User: The target is a bacterial DUF2383 domain-containing protein, or possibly one domain of it: MANETKKQQSEGLTGISNIAYDLMVVLSNKLEGIAAIEEYRQDAVDTGDSDCAALFERIQRQDRESVDELRSHLVRHLQGT
The starting design is a 93-residue minibinder: SEFSSSSFEAFLAALRSGGADEAISVIDFLIEILSRYFKRRGGDPKAEELIKKLYELKDELKSLLKSGSASEEELRRVVQELARVFVEVLRRL

Predicted starting complex, target first:
């Protein structure tokens, strides 16, 4: 299953083009996850579960750092440098 | 430094070789995620304006690829504009 996904990405595009598409996919998944976790963080706050609220906040911070790096790389590939 | 010609030409080749549906789907998915992201953060009128332009450019690209008669120059221009507008939206993240 996982090998089929990597295989399809490798066959569909050139190496540089594949990387840009890969970055777009990973960035999209991270942004979607941040949005979902924000709802889960609010749920934890609403029910008074401060431990889970803090955990979700930490995960979001880590994901935002990843988004910054992904954004940086994607911008470079879109601009060619 | 300018856009790398090999990077851009590889992207164009993938779009023309039948990877176009996958590429358009990824682009469309990212635009949808960015749109939801900015709406959840209380709205960003500038980002929303840019996102509308992204959708228009994506639709134009899809149309050009479907026609099969678009020139390399037309495709290059639309892809470059799409990339430029994406960069503007991404910088507002």
């Amino acid at each position: 299953m996982a090998n089929e996904t990597k295989k399809q990405q490798s066959e569909g595009l050139t190496g540089i083009s594949n990387i840009a598409y890969d970055l777009m996919v990973v960035l999209s998944n991270k942004l979607e996850g941040i949005a979902a976790i924000e709802e889960y963080r609010q749920d934890a706050v609403d029910t008074g579960d401060s431990d889970c609220a803090a955990l979700f906040e930490r995960i979001q911070r880590q994901d935002r750092e990843s988004v910054d790096e992904l954004r940086s790389h994607l911008v470079r590939h879109l601009q060619g440098t | 430094s300018e856009f790398s010609s090999s990077s851009f030409e590889a992207f164009l080749a993938a779009l023309r070789s039948g990877g176009a549906d996958e590429a358009i789907s990824v682009i469309d998915f990212l635009i949808e995620i960015l749109s939801r992201y900015f709406k959840r953060r209380g709205g960003d009128p500038k980002a929303e304006e840019l996102i509308k332009k992204l959708y228009e450019l994506k639709d134009e690209l899809k149309s050009l690829l479907k026609s099969g008669s678009a020139s390399e120059e037309e495709l290059r221009r639309v892809v470059q504009e799409l990339a430029r507008v994406f960069v503007e939206v991404l910088r507002r993240l």
Where do they meet?

Reply: On a mostly helical surface. The binder's second helix runs along target M24, V25, S28, L31, E32 and A35, while its fourth lies against target R71, L74, V75, L78 and Q79. All structures and binding effects here are computed, not measured, and may be mistaken.

User: What happens with E2R and L30A? Binder E2 grazes target Q79, and L30 rests on target M24 and S28.

Reply: Predicted binding is about unchanged, so the starting design remains the baseline. R2 finds no steady partner, and A30 keeps only M24. The binder shifts and its R40 pairs with target E32, which may offset the lost packing.

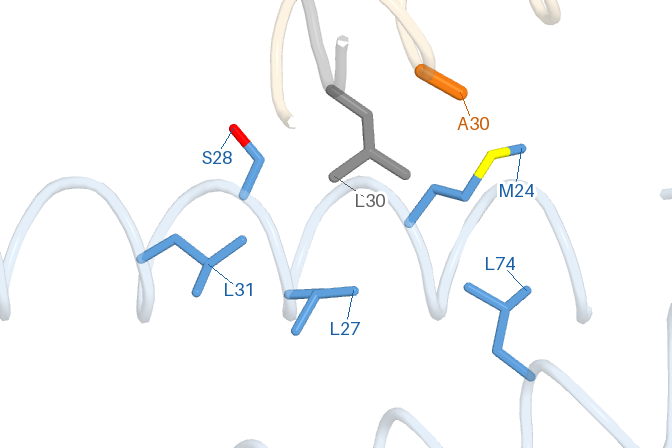
L30A near target M24 and S28, with the old side chain gray, the new one orange and target residues blue. In every panel, a dashed line is a polar contact in that particular model; the description keeps to bonds found in a majority of the models.

User: And A83L? Binder A83 touches target L78.

Reply: This edit is predicted to strengthen binding and enters the baseline. L83 has no steady target contact here, but binder F86 reaches target L78 and binder L93 reaches target L27. The benefit may be indirect, through how the fourth helix sits.

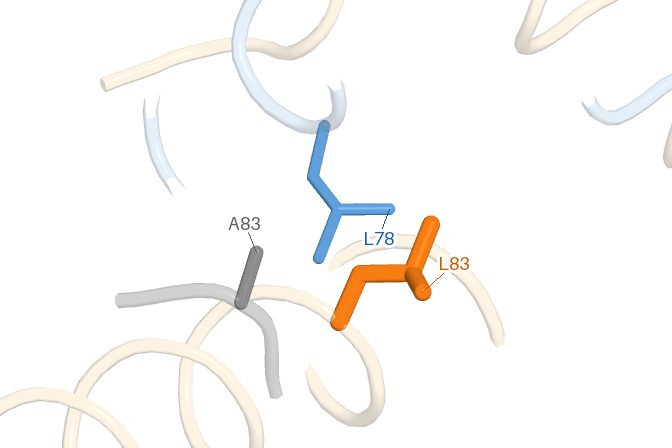
A83L beside target L78.

User: What about R91N with L93I? Binder R91 hydrogen-bonds to target Q79, and L93 touches target L27, L31 and V67.

Reply: The score hardly moves, and neither edit is kept. N91 only brushes target R71 and V75, and I93 retains just L31. The pose shifts, bringing binder A10 against target T14, perhaps in compensation.

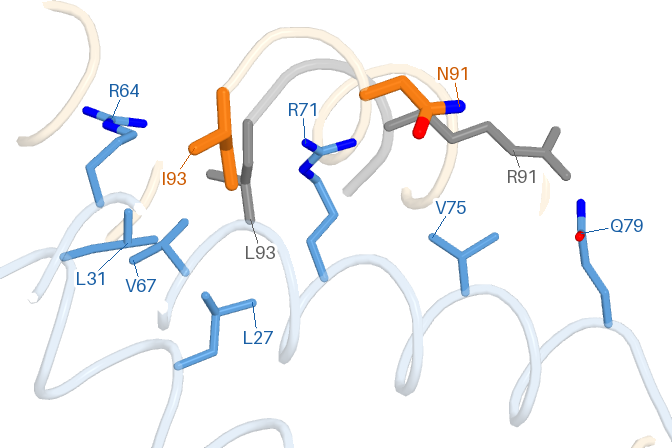
L93I and R91N with target L27, L31, V67, R71, V75 and Q79.

User: How does L30F fare? In the baseline, binder L30 contacts target M24.

Reply: It is a better predicted binder and becomes the baseline. F30 spans target Y21, M24 and V25, and binder F86 also meets M24. The broad ring probably covers this hydrophobic patch more fully than leucine.

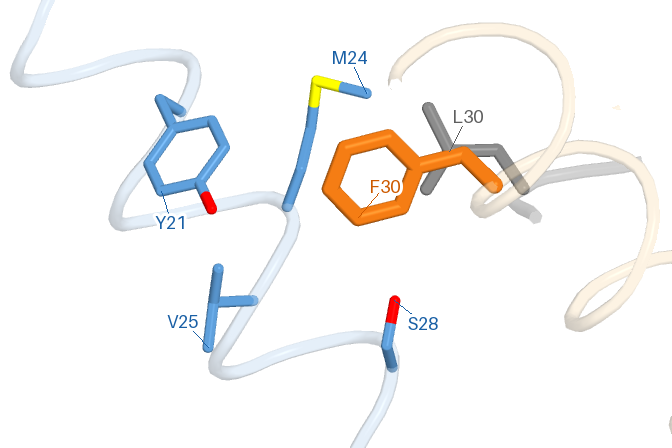
L30F with target Y21, M24, V25 and S28.

User: And F11W, where binder F11 lies against target G15?

Reply: Predicted binding stays level, so F11 remains. W11 adds target T14, but binder F30 loses target V25, and the two changes may cancel.

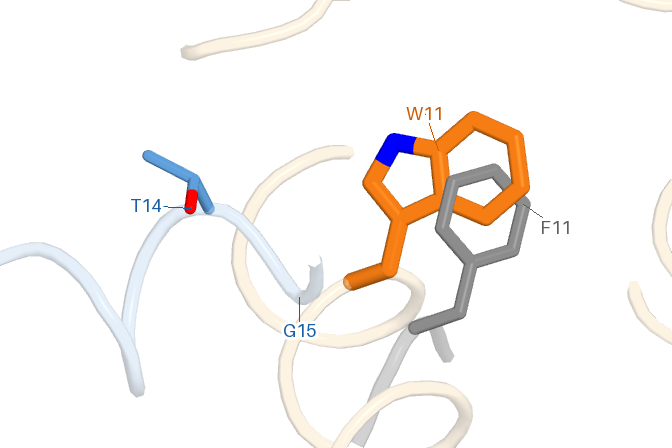
F11W beside target T14 and G15.

User: What do A10G and G19R do? Neither binder position has a steady target contact.

Reply: Together they are predicted to boost binding, and both carry forward. G10 skims target T14 and G15, and R19 leans on target L13, which binder A14 releases. Binder V26 gains T14. Arginine's reach from the loop may help, but neither edit is tested alone.

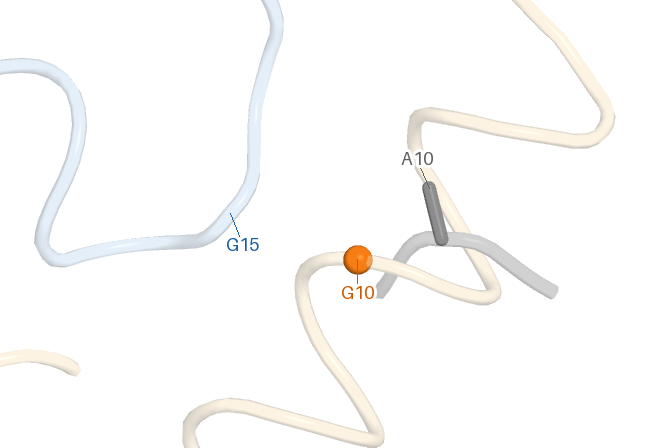
A10G near target G15.

User: Consider I33E with L90I. Binder I33 sits on target S28 and E32, and L90 on target L74 and V75.

Reply: The pair is predicted to destabilize the complex greatly and is dropped. E33 keeps S28 but puts a negative charge beside E32, a likely source of repulsion. I90 trades V75 for target R71, and binder L93 loses target V67, so either edit could contribute.

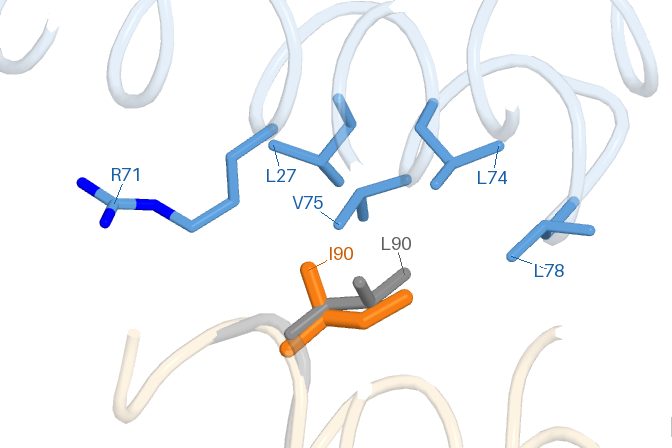
L90I among target R71, L74, V75 and L78.

User: What of V26W with I33L? Binder V26 touches target T14 and Y21, while I33 touches target S28 and E32.

Reply: This variant is inferior by the score, and the baseline stands. W26 contacts target Y21 and M24, and L33 adds target L31, but binder F30 loses target Y21 and V25. The bulky tryptophan may be crowding out its neighbor.

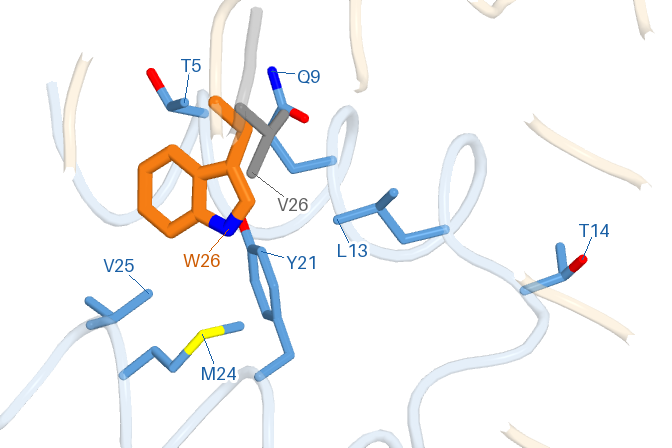
V26W with target T14, Y21, M24 and V25.

User: And V26N with R91I? Binder V26 rests on target T14 and Y21, and R91 hydrogen-bonds to target Q79.

Reply: The result is a far poorer predicted binder and is set aside. N26 hardly reaches Y21, which binder F30 also loses. I91 has a backbone hydrogen bond to target R71 but none to Q79. Since an earlier variant tolerates replacing R91, a polar group on the hydrophobic patch is the likelier culprit, though it is not isolated.

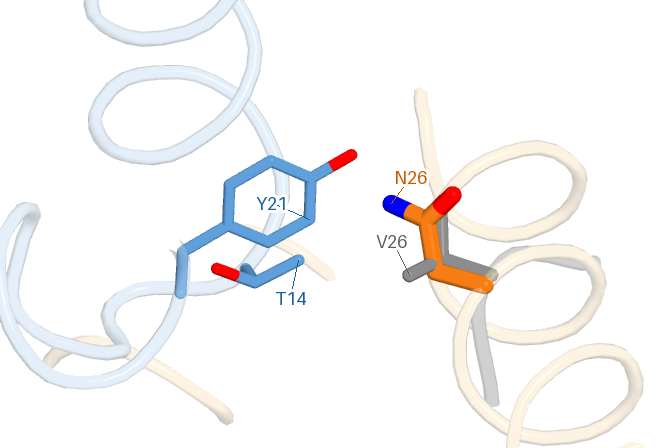
V26N near target T14 and Y21.

User: What does L34E do? Binder L34 makes only glancing contact with target L31.

Reply: It is predicted to weaken binding, so leucine stays. E34 has no steady target contact, and binder L93 loses target V67. A charge probably suits these nonpolar surroundings poorly and may disturb the binder's own packing.

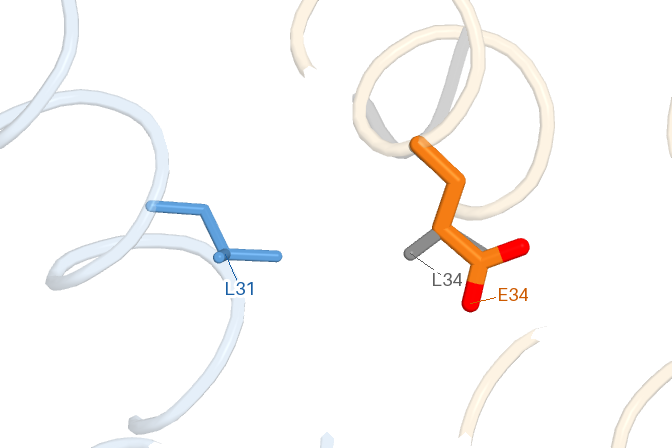
L34E beside target L31.

User: How about R36V with L83A? Binder R36 forms a salt bridge with target E32, and L83 now touches target L78.

Reply: The variant is far inferior by the score and is discarded. No reliable bound arrangement emerges, so new contacts cannot be described. Valine cannot form the salt bridge, and L83A undoes an earlier gain. The starting design docks with A83, which points toward R36V without proving it.

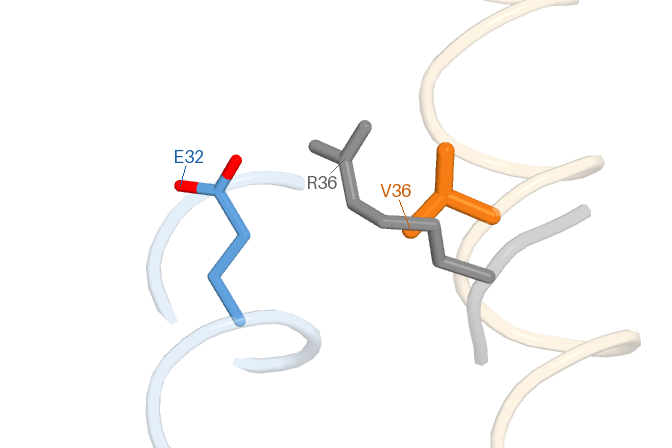
R36V near target E32.

User: And I33A with R40M? Binder I33 contacts target S28 and E32, and R40 contacts target A35.

Reply: These edits are predicted to stabilize the complex greatly, and they make the new baseline. A33 keeps both partners, while M40 covers target A35 and E38. The pose shifts: binder F11 and A23 gain target Y21 and binder V26 gains target M24, while binder F30 leaves Y21 and binder A14 and V26 leave target T14. A smaller residue at 33 may let the helices settle together, though methionine could share the credit.

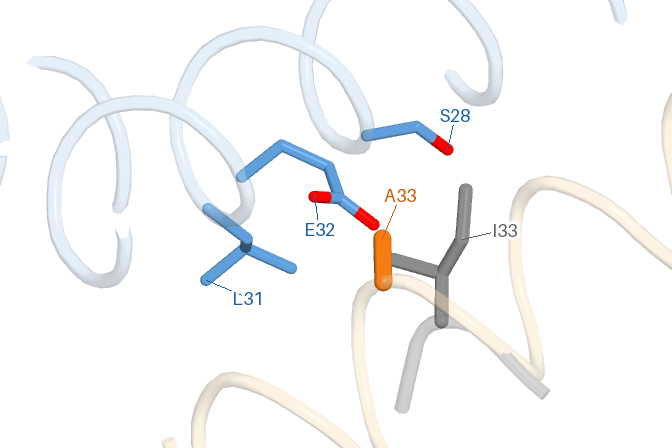
I33A with target S28, L31 and E32.

User: What about A23V with V26L? Binder A23 touches target Y21, and V26 touches target Y21, M24 and V25.

Reply: Predicted binding is much the same, and neither is adopted. V23 has no steady contact, L26 loses V25, and binder F11 leaves Y21. Binder L93 gains target L31, but the contacts do not clearly explain the even result.

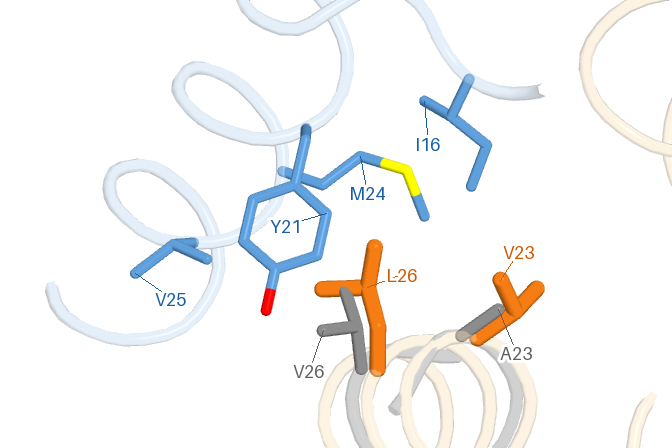
V26L and A23V with target I16, Y21, M24 and V25.

User: And S7A? Binder S7 hydrogen-bonds to the backbone of target H77.

Reply: The score shows no real difference, so S7 stays. A7 merely grazes H77. The lost bond seems to add little, perhaps because water can replace it.

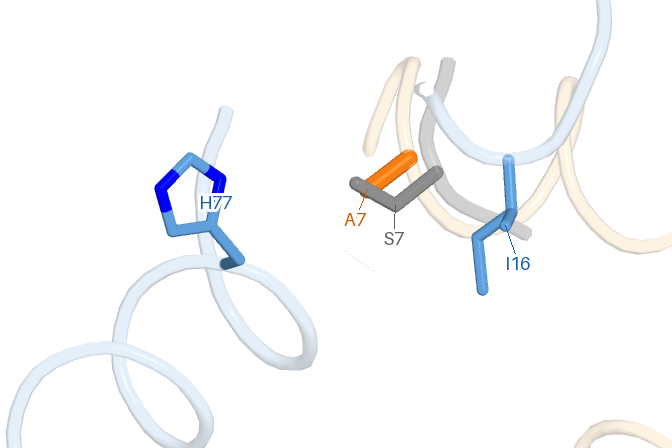
S7A near target I16 and H77.

User: What does L93I do alone? Binder L93 now lies against target R71.

Reply: It is predicted to diminish binding sharply and is not kept. I93 still touches R71, and binder F29 gains target E32, so the contacts do not account for the drop. Since L93I is tolerated alongside R91N in an earlier pose, its cost appears to depend on context.

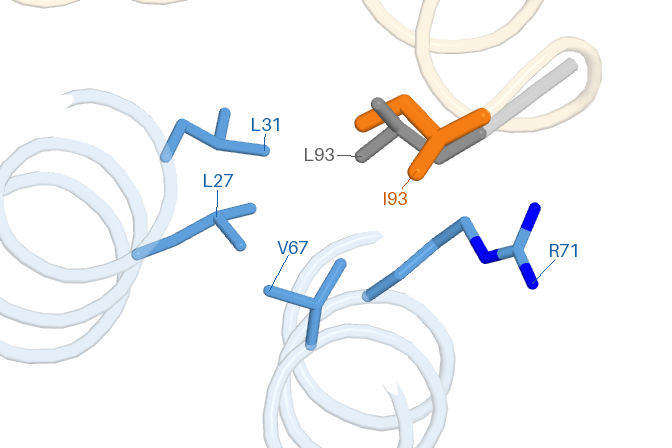
L93I with target L27, L31, V67 and R71.

User: How do A14M and V26L fare? Binder A14 touches target Y21, and V26 touches target Y21, M24 and V25.

Reply: They give a poorer predicted binder, leaving the baseline as it is. M14 finds no steady partner, L26 again loses V25, and binder F11 and A23 both leave Y21. V26L also occurs in a neutral variant, so methionine may be disrupting the cluster around Y21, though it is not tested alone.

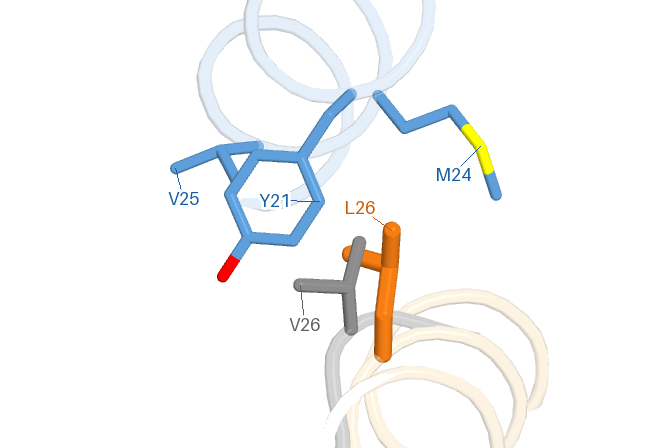
V26L with target Y21, M24 and V25.

User: And A33R, where binder A33 sits on target S28 and E32?

Reply: It is predicted to weaken binding, so alanine remains. R33 forms a salt bridge with E32 and hydrogen bonds to target N29 and the S28 backbone. Yet the pose shifts: binder F11 and A23 lose target Y21, and binder V26 loses target M24. Although binder F30 regains Y21, making room for arginine probably costs more than its polar contacts return.

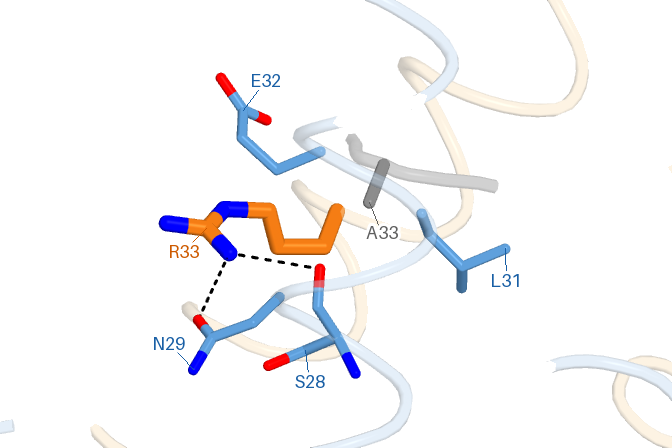
A33R with target S28, N29, L31 and E32.

User: What about F29L? Binder F29 rests on target S28 and N29.

Reply: Predicted binding holds steady, and the baseline is unchanged. L29 keeps S28 but not N29, suggesting that an aromatic ring is not essential here.

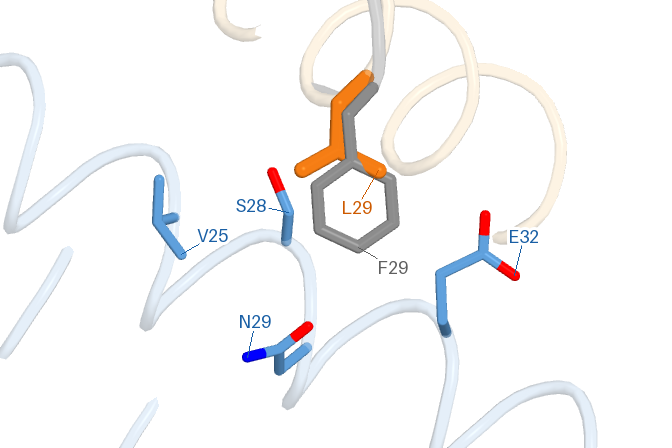
F29L with target V25, S28, N29 and E32.

User: And S4A with L93I? Binder S4 touches target G80, and L93 touches target R71.

Reply: The combination is inferior by the score and is not adopted. A4 only brushes target Q79 and G80, and I93 moves from R71 to target L31. L93I alone also scores lower on this baseline, so it is the likelier cause.

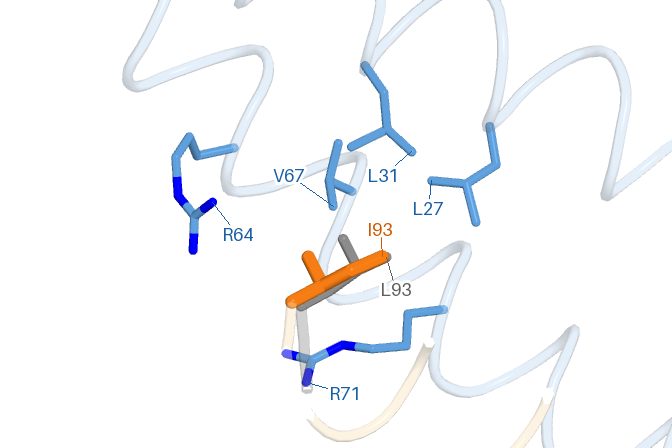
L93I with target L27, L31, R64, V67 and R71.

User: Which design is best overall?

Reply: The one carrying A10G, G19R, L30F, I33A, R40M and A83L. It is a far better predicted binder than the start, with a confidently modelled interface.

Its sequence is: SEFSSSSFEGFLAALRSGRADEAISVIDFFIEALSRYFKMRGGDPKAEELIKKLYELKDELKSLLKSGSASEEELRRVVQELLRVFVEVLRRL

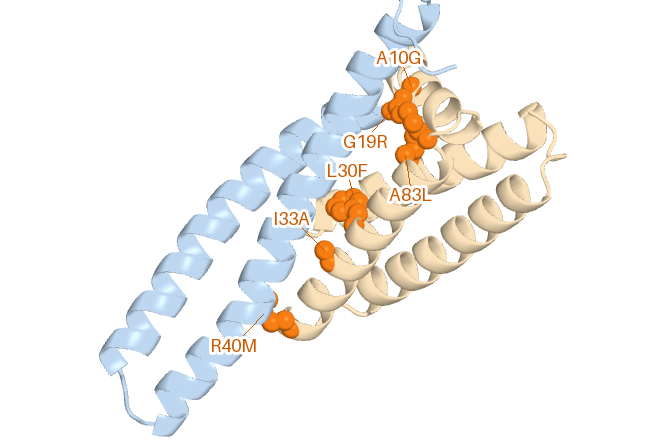
The whole final complex, with the target pale blue, the binder pale orange and side chains that differ from the start as orange spheres.

User: What does this target want from a binder?

Reply: The predictions favor nonpolar cover for target Y21, M24 and V25, supplied by binder F11, A14, A23, a compact V26 and an aromatic F30, which also reaches target L27 and L74. Along the same helix, they favor a small residue at binder 33 facing target S28 and E32, and hydrophobic L34 and Y37 against target L31. Binder R36 offers a positive charge to target E32 and E39, with M40 over target A35 and E38.

Binder V87, L90 and L93 cover the stretch from target R71 to Q79, with leucine also preferred at binder 83. Binder positions 7 and 29 look more forgiving.

The predictions argue against acidic residues at binder 33 or 34, arginine at 33, tryptophan or asparagine at 26, removing R36, and isoleucine at 93 in the final pose. Several of these preferences rest on paired edits, so they are less certain than those for L83, F30, L34 and L93, or for alanine over arginine at 33.